A site that mixes greasy patches with acidic side chains poses a chemical problem: a binder must cover the hydrocarbon without burying charges that have no partner. Our target, a four helix bundle protein, offers such a surface, and our binder is a nanobody, numbered sequentially along its chain. Every structure and every shift in binding described here is computed, and none has been checked by experiment.

Target: MRDFRKYDVWALSHQLALEVYKITSEFPSSEKFQLTSQMQRAAYSIPSNIAEGCGRDSDKDFNRFLHIALGSAHELEYFFILAKDLSFINVQKQKEL

Starting nanobody: QVQLQESGGGLVQAGGSLRLSCAASGRTLRIPYTGWFRQAPGKEREFVAAITRVGGLTKYVDSVKGRFTISRDNSKNTVYLEMNSLKPEDTAVYYCGAPEEFSLNLDIEEDYKYWGQGTQVTVSS

Predicted structure:
Amino acid sequence: MRDFRKYDVWALSHQLALEVYKITSEFPSSEKFQLTSQMQRAAYSIPSNIAEGCGRDSDKDFNRFLHIALGSAHELEYFFILAKDLSFINVQKQKEL
Amino acid sequence: QVQLQESGGGLVQAGGSLRLSCAASGRTLRIPYTGWFRQAPGKEREFVAAITRVGGLTKYVDSVKGRFTISRDNSKNTVYLEMNSLKPEDTAVYYCGAPEEFSLNLDIEEDYKYWGQGTQVTVSS
Repeated sequence: MRDFRKYDVWALSHQLALEVYKITSEFPSSEKFQLTSQMQRAAYSIPSNIAEGCGRDSDKDFNRFLHIALGSAHELEYFFILAKDLSFINVQKQKEL
Repeated sequence: QVQLQESGGGLVQAGGSLRLSCAASGRTLRIPYTGWFRQAPGKEREFVAAITRVGGLTKYVDSVKGRFTISRDNSKNTVYLEMNSLKPEDTAVYYCGAPEEFSLNLDIEEDYKYWGQGTQVTVSS
């Protein structure tokens, strides 16, 4: 149906997921199965849901998966704030994200 | 239910700099990205730059790369366009826009549903 690789929102959200994996690799090991895993899941859920929506035949299903991706983006935004407040990332880095 | 207002336009000599602001109010948490477009006299409105709310990821039209920087401060619901090394061909009315819903590409004018009134940028040689 749609080639997700051609779209800005997939390409950019993929880059964001890679950046989140890079950032969370510096988090304390005590967070490996907690904040680290939740941030990484929220991050890769964005491009994965865009890709799934692109594979759907109907515009209704396509739009449903885009809304799921948007929800993951909001969740990730919260996690960036939390990571800053826990001092896992600095204020400047959080503002960039 | 999103209102956008641009500011910061003006008259500047070639080589100079200006910083535009786009302040958003209303249901701003639903805005996934904000874009800047410009319209020169007698021309179609063209994409300039866009930035995502989450991640701060950017796209620029080739003609402004290296000269313009888009940024945002989510706590102020404001997006900025810092324009350096301005040329007479940058003269235009600059508009900020936002989509109503998440869409696939940041540079598609038709996906932008909310628009500011525009701010004039004039670059004299």

The nanobody's CDR2 loop faces target L12, L16, A73, E77 and L97, while CDR3 lies along target Y7, D8 and V9. Each mutant is made from, and compared with, the best design so far, called the incumbent.

## Mutant 1: K59H and L106W

Together, K59H and L106W give a far poorer predicted binder. In the incumbent, K59 of CDR2 forms a salt bridge with target D8, and L106 of CDR3 touches target L12. Histidine is mostly uncharged and tryptophan is bulky, so either could be responsible; the mutant has no reliable pose to examine.

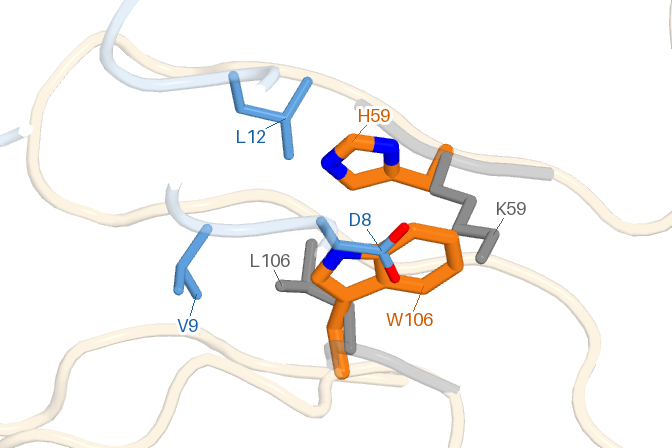
K59H and L106W overlaid on the earlier pose near target D8, V9 and L12, with old side chains gray, new ones orange and target residues blue. Throughout, dashed lines are the polar contacts of just the one model drawn; the text goes by what most predictions agree on, which may be fewer bonds.

## Mutant 2: L57I and L104Y

The pair L57I and L104Y is expected to hurt badly. Binder L57 rests on target L12 and L16, and binder L104 on target Y7, V9 and F62. Earlier branching or an added phenol ring might spoil these fits, but the model cannot place the mutant with confidence.

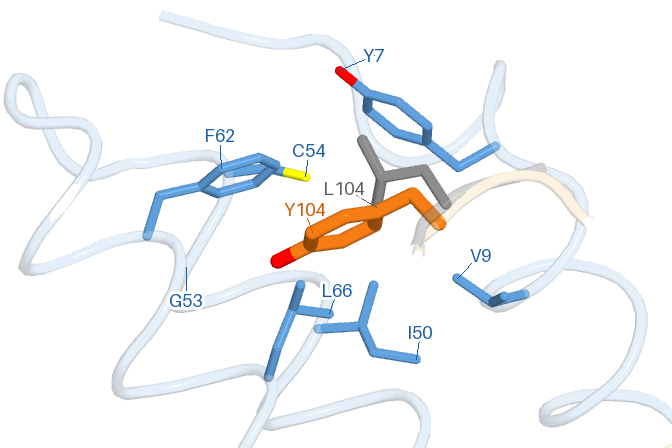
L104Y beside target Y7, V9 and F62.

## Mutant 3: L106R

With L106R alone, the nanobody is much less likely to bind, by the model. The leucine's backbone hydrogen-bonds to target D8, and no dependable pose remains after the swap. A nearby acid does not guarantee that arginine fits: it may be too long here.

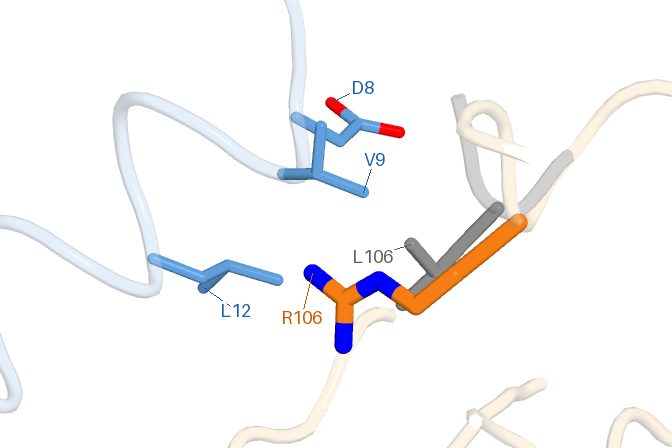
L106R overlaid on the earlier pose near target D8, V9 and L12.

## Mutant 4: R53L and G55L

R53L with G55L comes out far behind in the prediction, and its placement is uncertain. Binder R53 normally pairs with target E77, and binder G55 makes a backbone hydrogen bond with target L97. Leucine removes the first residue's charge and may crowd the second's close approach.

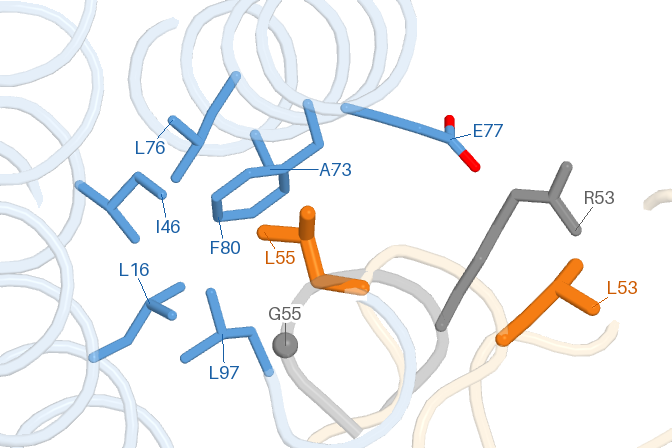
R53L and G55L near target A73, E77 and L97.

## Mutant 5: F102L and L106V

Combining F102L and L106V yields a much better predicted binder, which becomes the incumbent. Binder F102 touched target V9, I50 and L66; of these, leucine keeps V9. Binder V106 retains the backbone bond to target D8 and leans on that residue instead of L12.

Elsewhere, binder L104 loses touch with target V9's side, while new hydrogen bonds join binder R72 to the backbone of target E96 and binder E101 to target H67. Smaller side chains may let CDR3 settle more comfortably, though neither swap can be credited alone.

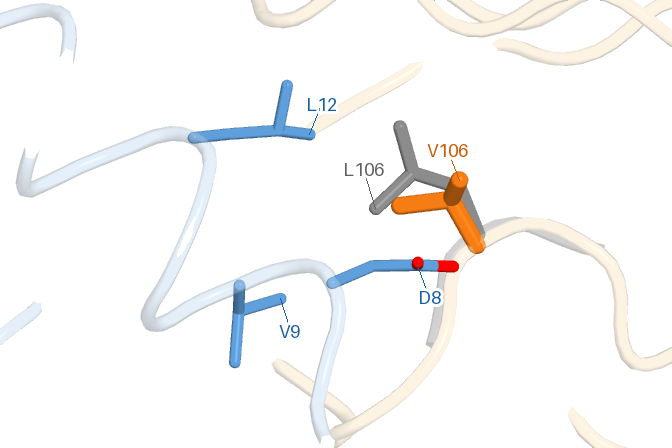
L106V beside target D8, V9 and L12.

## Mutant 6: S103V and N105Y

S103V plus N105Y is a poorer predicted binder. Binder position 103 only grazes target V9, before and after. Tyrosine at 105 stays against target Y7 but gives up the asparagine's contact and hydrogen bond with target D8. That loss plausibly outweighs a new bond from binder L29's backbone to target H74.

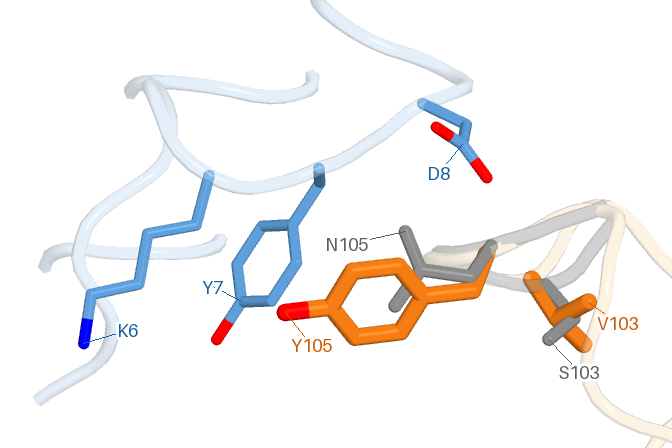
S103V and N105Y near target K6, Y7 and D8.

## Mutant 7: G55R and L104R

G55R and L104R together are expected to hurt severely, leaving no trustworthy pose. One arginine replaces the glycine beside target L97, and the other replaces a leucine lying against target Y7 and F62. Crowding and buried charge are both possible causes.

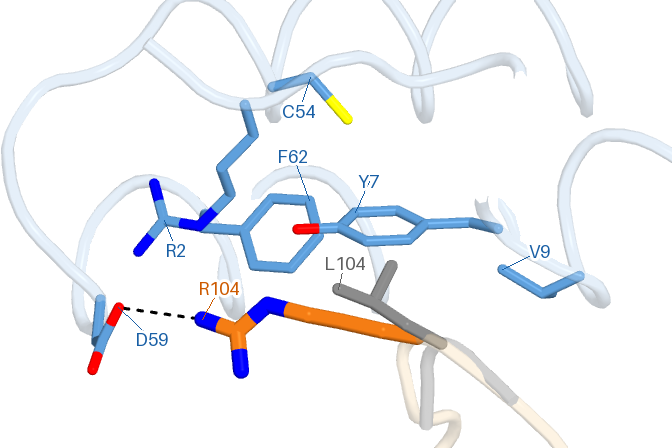
L104R near target Y7, V9 and F62.

## Mutant 8: V54E

The single swap V54E falls far behind in the prediction. Binder V54 sits against target A73 and E77. Although the mutant's pose is unresolved, a carboxylate here would probably be repelled by E77 and shed water without gaining a partner.

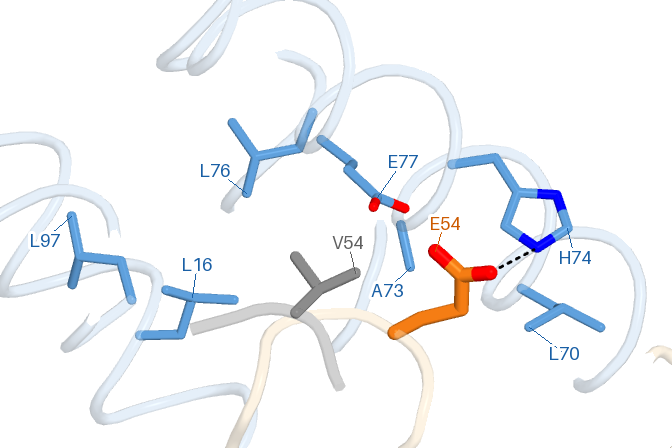
V54E near target A73, H74 and E77.

## Mutant 9: L57P and K59Y

By the model, L57P with K59Y is far less likely to bind, and no convincing complex emerges. Binder L57 covers target L12, Q15 and L16, whereas proline is short and constrains the backbone. Tyrosine cannot reproduce binder K59's salt bridge with target D8.

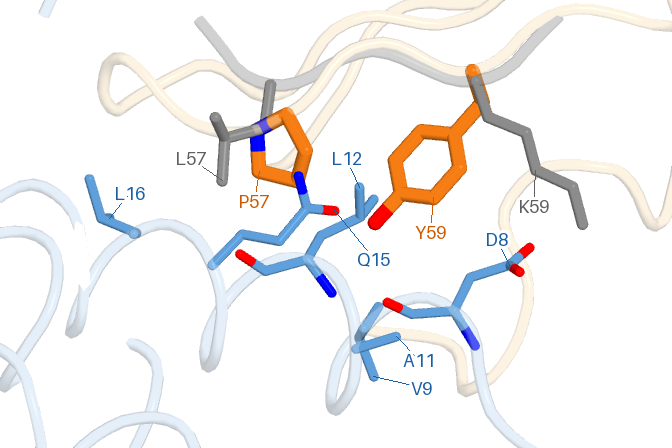
L57P and K59Y overlaid on the earlier pose near target D8, L12, Q15 and L16.

## Mutant 10: L57Q

L57Q is expected to help, and this mutant takes over as incumbent. Glutamine keeps the contacts with target L12, Q15 and L16 and adds a hydrogen bond to target E19. Binder T52 now touches target L12, while binder E101 loses its bond to target H67. Glutamine seems to suit this boundary, laying its methylenes on the greasy patch and offering its amide to the acid.

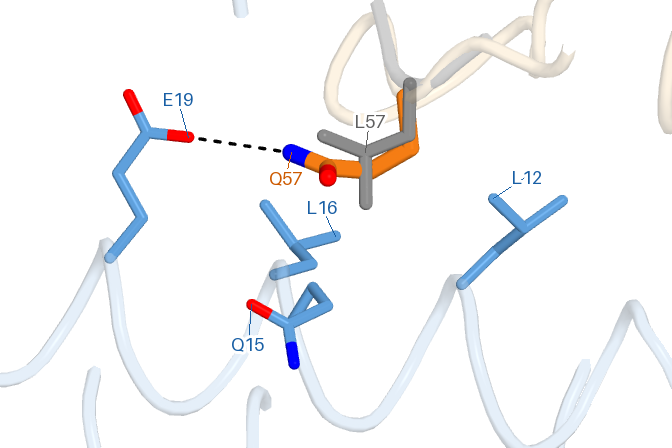
L57Q beside target L12, Q15, L16 and E19.

## Mutant 11: Q57D and K59R

Q57D paired with K59R makes a much poorer predicted binder, with no credible pose. Aspartate replaces the binder's hydrogen-bond donor to target E19 with a like charge, a likely liability. Arginine keeps the positive charge that faced target D8, but its own effect cannot be separated out.

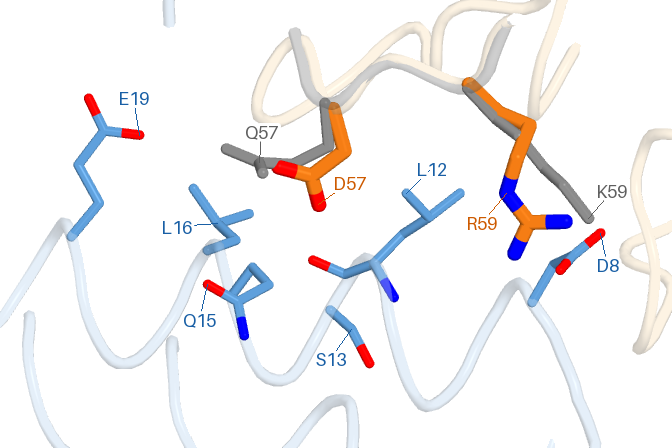
Q57D and K59R overlaid on the earlier pose near target D8, L12 and E19.

## Mutant 12: R53N and S103L

R53N with S103L comes out about level in the prediction, so the incumbent stays. The salt bridge to target E77 disappears, and binder L103 merely brushes target V9, as serine did. Binder N74 gains hydrogen bonds and packing with target K95, while binder R72 loses its bond there and binder L102 loses a contact that the incumbent makes with target L66. The salt bridge appears dispensable, at least when other contacts compensate.

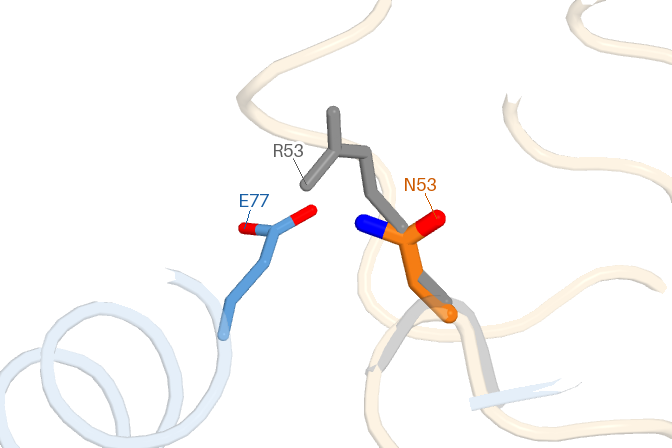
R53N near target E77.

## Mutant 13: R53M and Q57L

The prediction puts R53M with Q57L far behind. Binder M53 cannot form the salt bridge with target E77, and binder L57 keeps its packing but lacks the bond to target E19. Undoing mutant 10 probably explains part of the drop, and this time no new contacts offset the missing bridge.

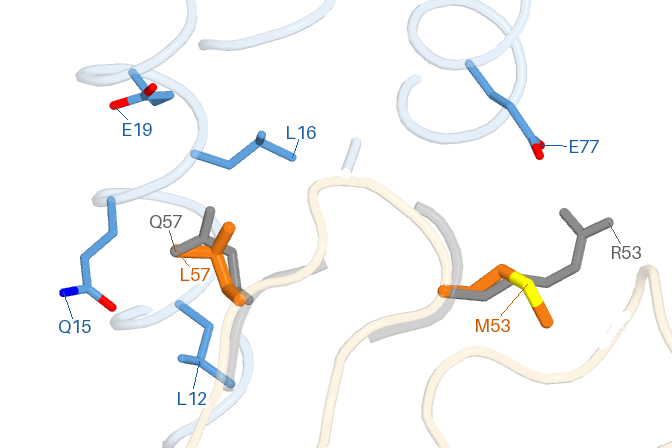
R53M and Q57L near target L12, L16, E19 and E77.

## Mutant 14: Q57I and L104D

Q57I and L104D are expected to do great harm together, and the model finds no secure placement. Isoleucine cannot hydrogen-bond to target E19, while aspartate brings charge to the binder position that lay against the rings of target Y7 and F62.

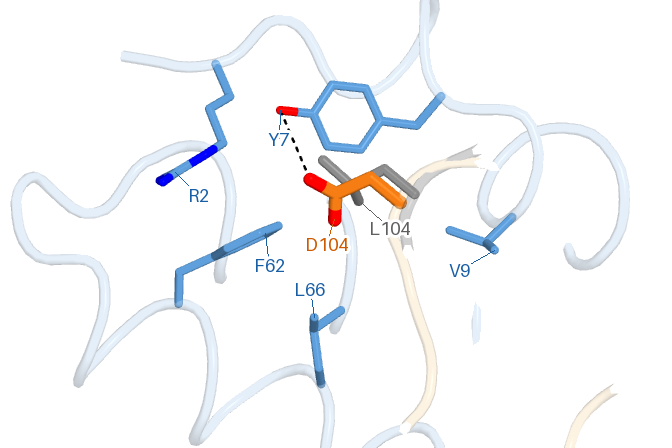
L104D near target Y7, V9 and F62.

## Mutant 15: L104F

On its own, L104F gives a far poorer predicted binder. Phenylalanine keeps the packing on target Y7 and F62 and the backbone bonds with target D8 and V9, and even reaches target R2. These contacts do not explain the loss, though the rigid ring may fit less easily than leucine.

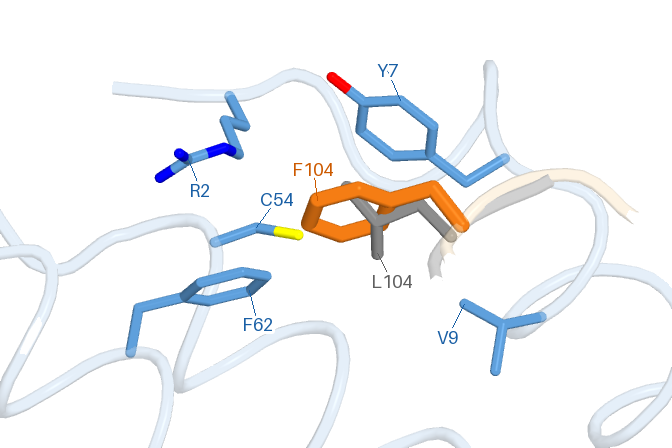
L104F near target R2, Y7 and F62.

## Mutant 16: G55W and G56R

With G55W and G56R, binding is much less likely, by the model. Binder W55 reaches target V9, S13, L16, I46 and A73, and binder R56 rests on target L97. However, position 55's backbone bond to L97 is gone, as are the bonds from binder Q57 to target E19 and binder R72 to target K95 and E96. The added bulk apparently displaces the loop.

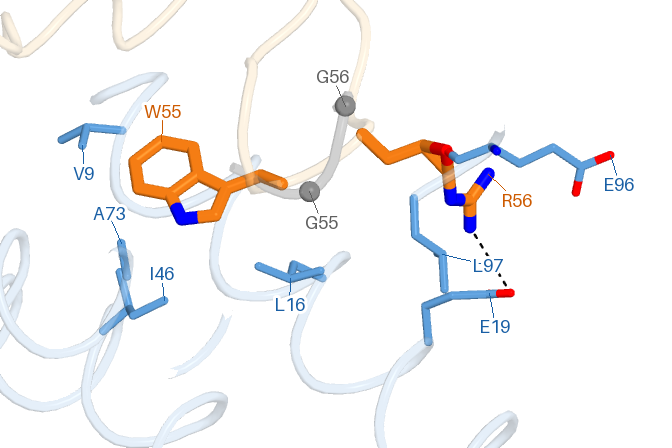
G55W and G56R near target L16, A73 and L97.

## What this target wants

The best predicted design is mutant 10, which carries L57Q, F102L and L106V and comes out far ahead of the start.

Final nanobody: QVQLQESGGGLVQAGGSLRLSCAASGRTLRIPYTGWFRQAPGKEREFVAAITRVGGQTKYVDSVKGRFTISRDNSKNTVYLEMNSLKPEDTAVYYCGAPEELSLNVDIEEDYKYWGQGTQVTVSS

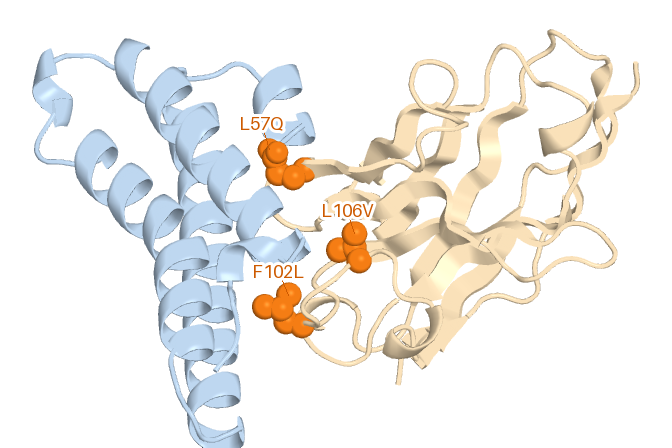
The final complex, with the target pale blue, the binder pale orange and the changed side chains as orange spheres.

In CDR3, the predictions favor modest aliphatic side chains: L102 against target V9 and L66, L104 against target Y7 and F62, and V106 beside target D8. Backbone hydrogen bonds to target D8 and V9, supported by binder N105, hold this stretch.

In CDR2, they favor a small uncharged residue at 54, glycine at 55 and glutamine at 57, where the target's greasy patch meets E19. Binder K59 pairs with target D8, although it is never changed alone, and framework R72 holds the backbone of target K95 to L97. Binder R53's bridge to target E77 looks more negotiable.

The predictions argue against acids facing target E19 or E77, rings or charges at binder 104, and bulk at binder 55 or 106. Several of these warnings rest on paired swaps and remain tentative.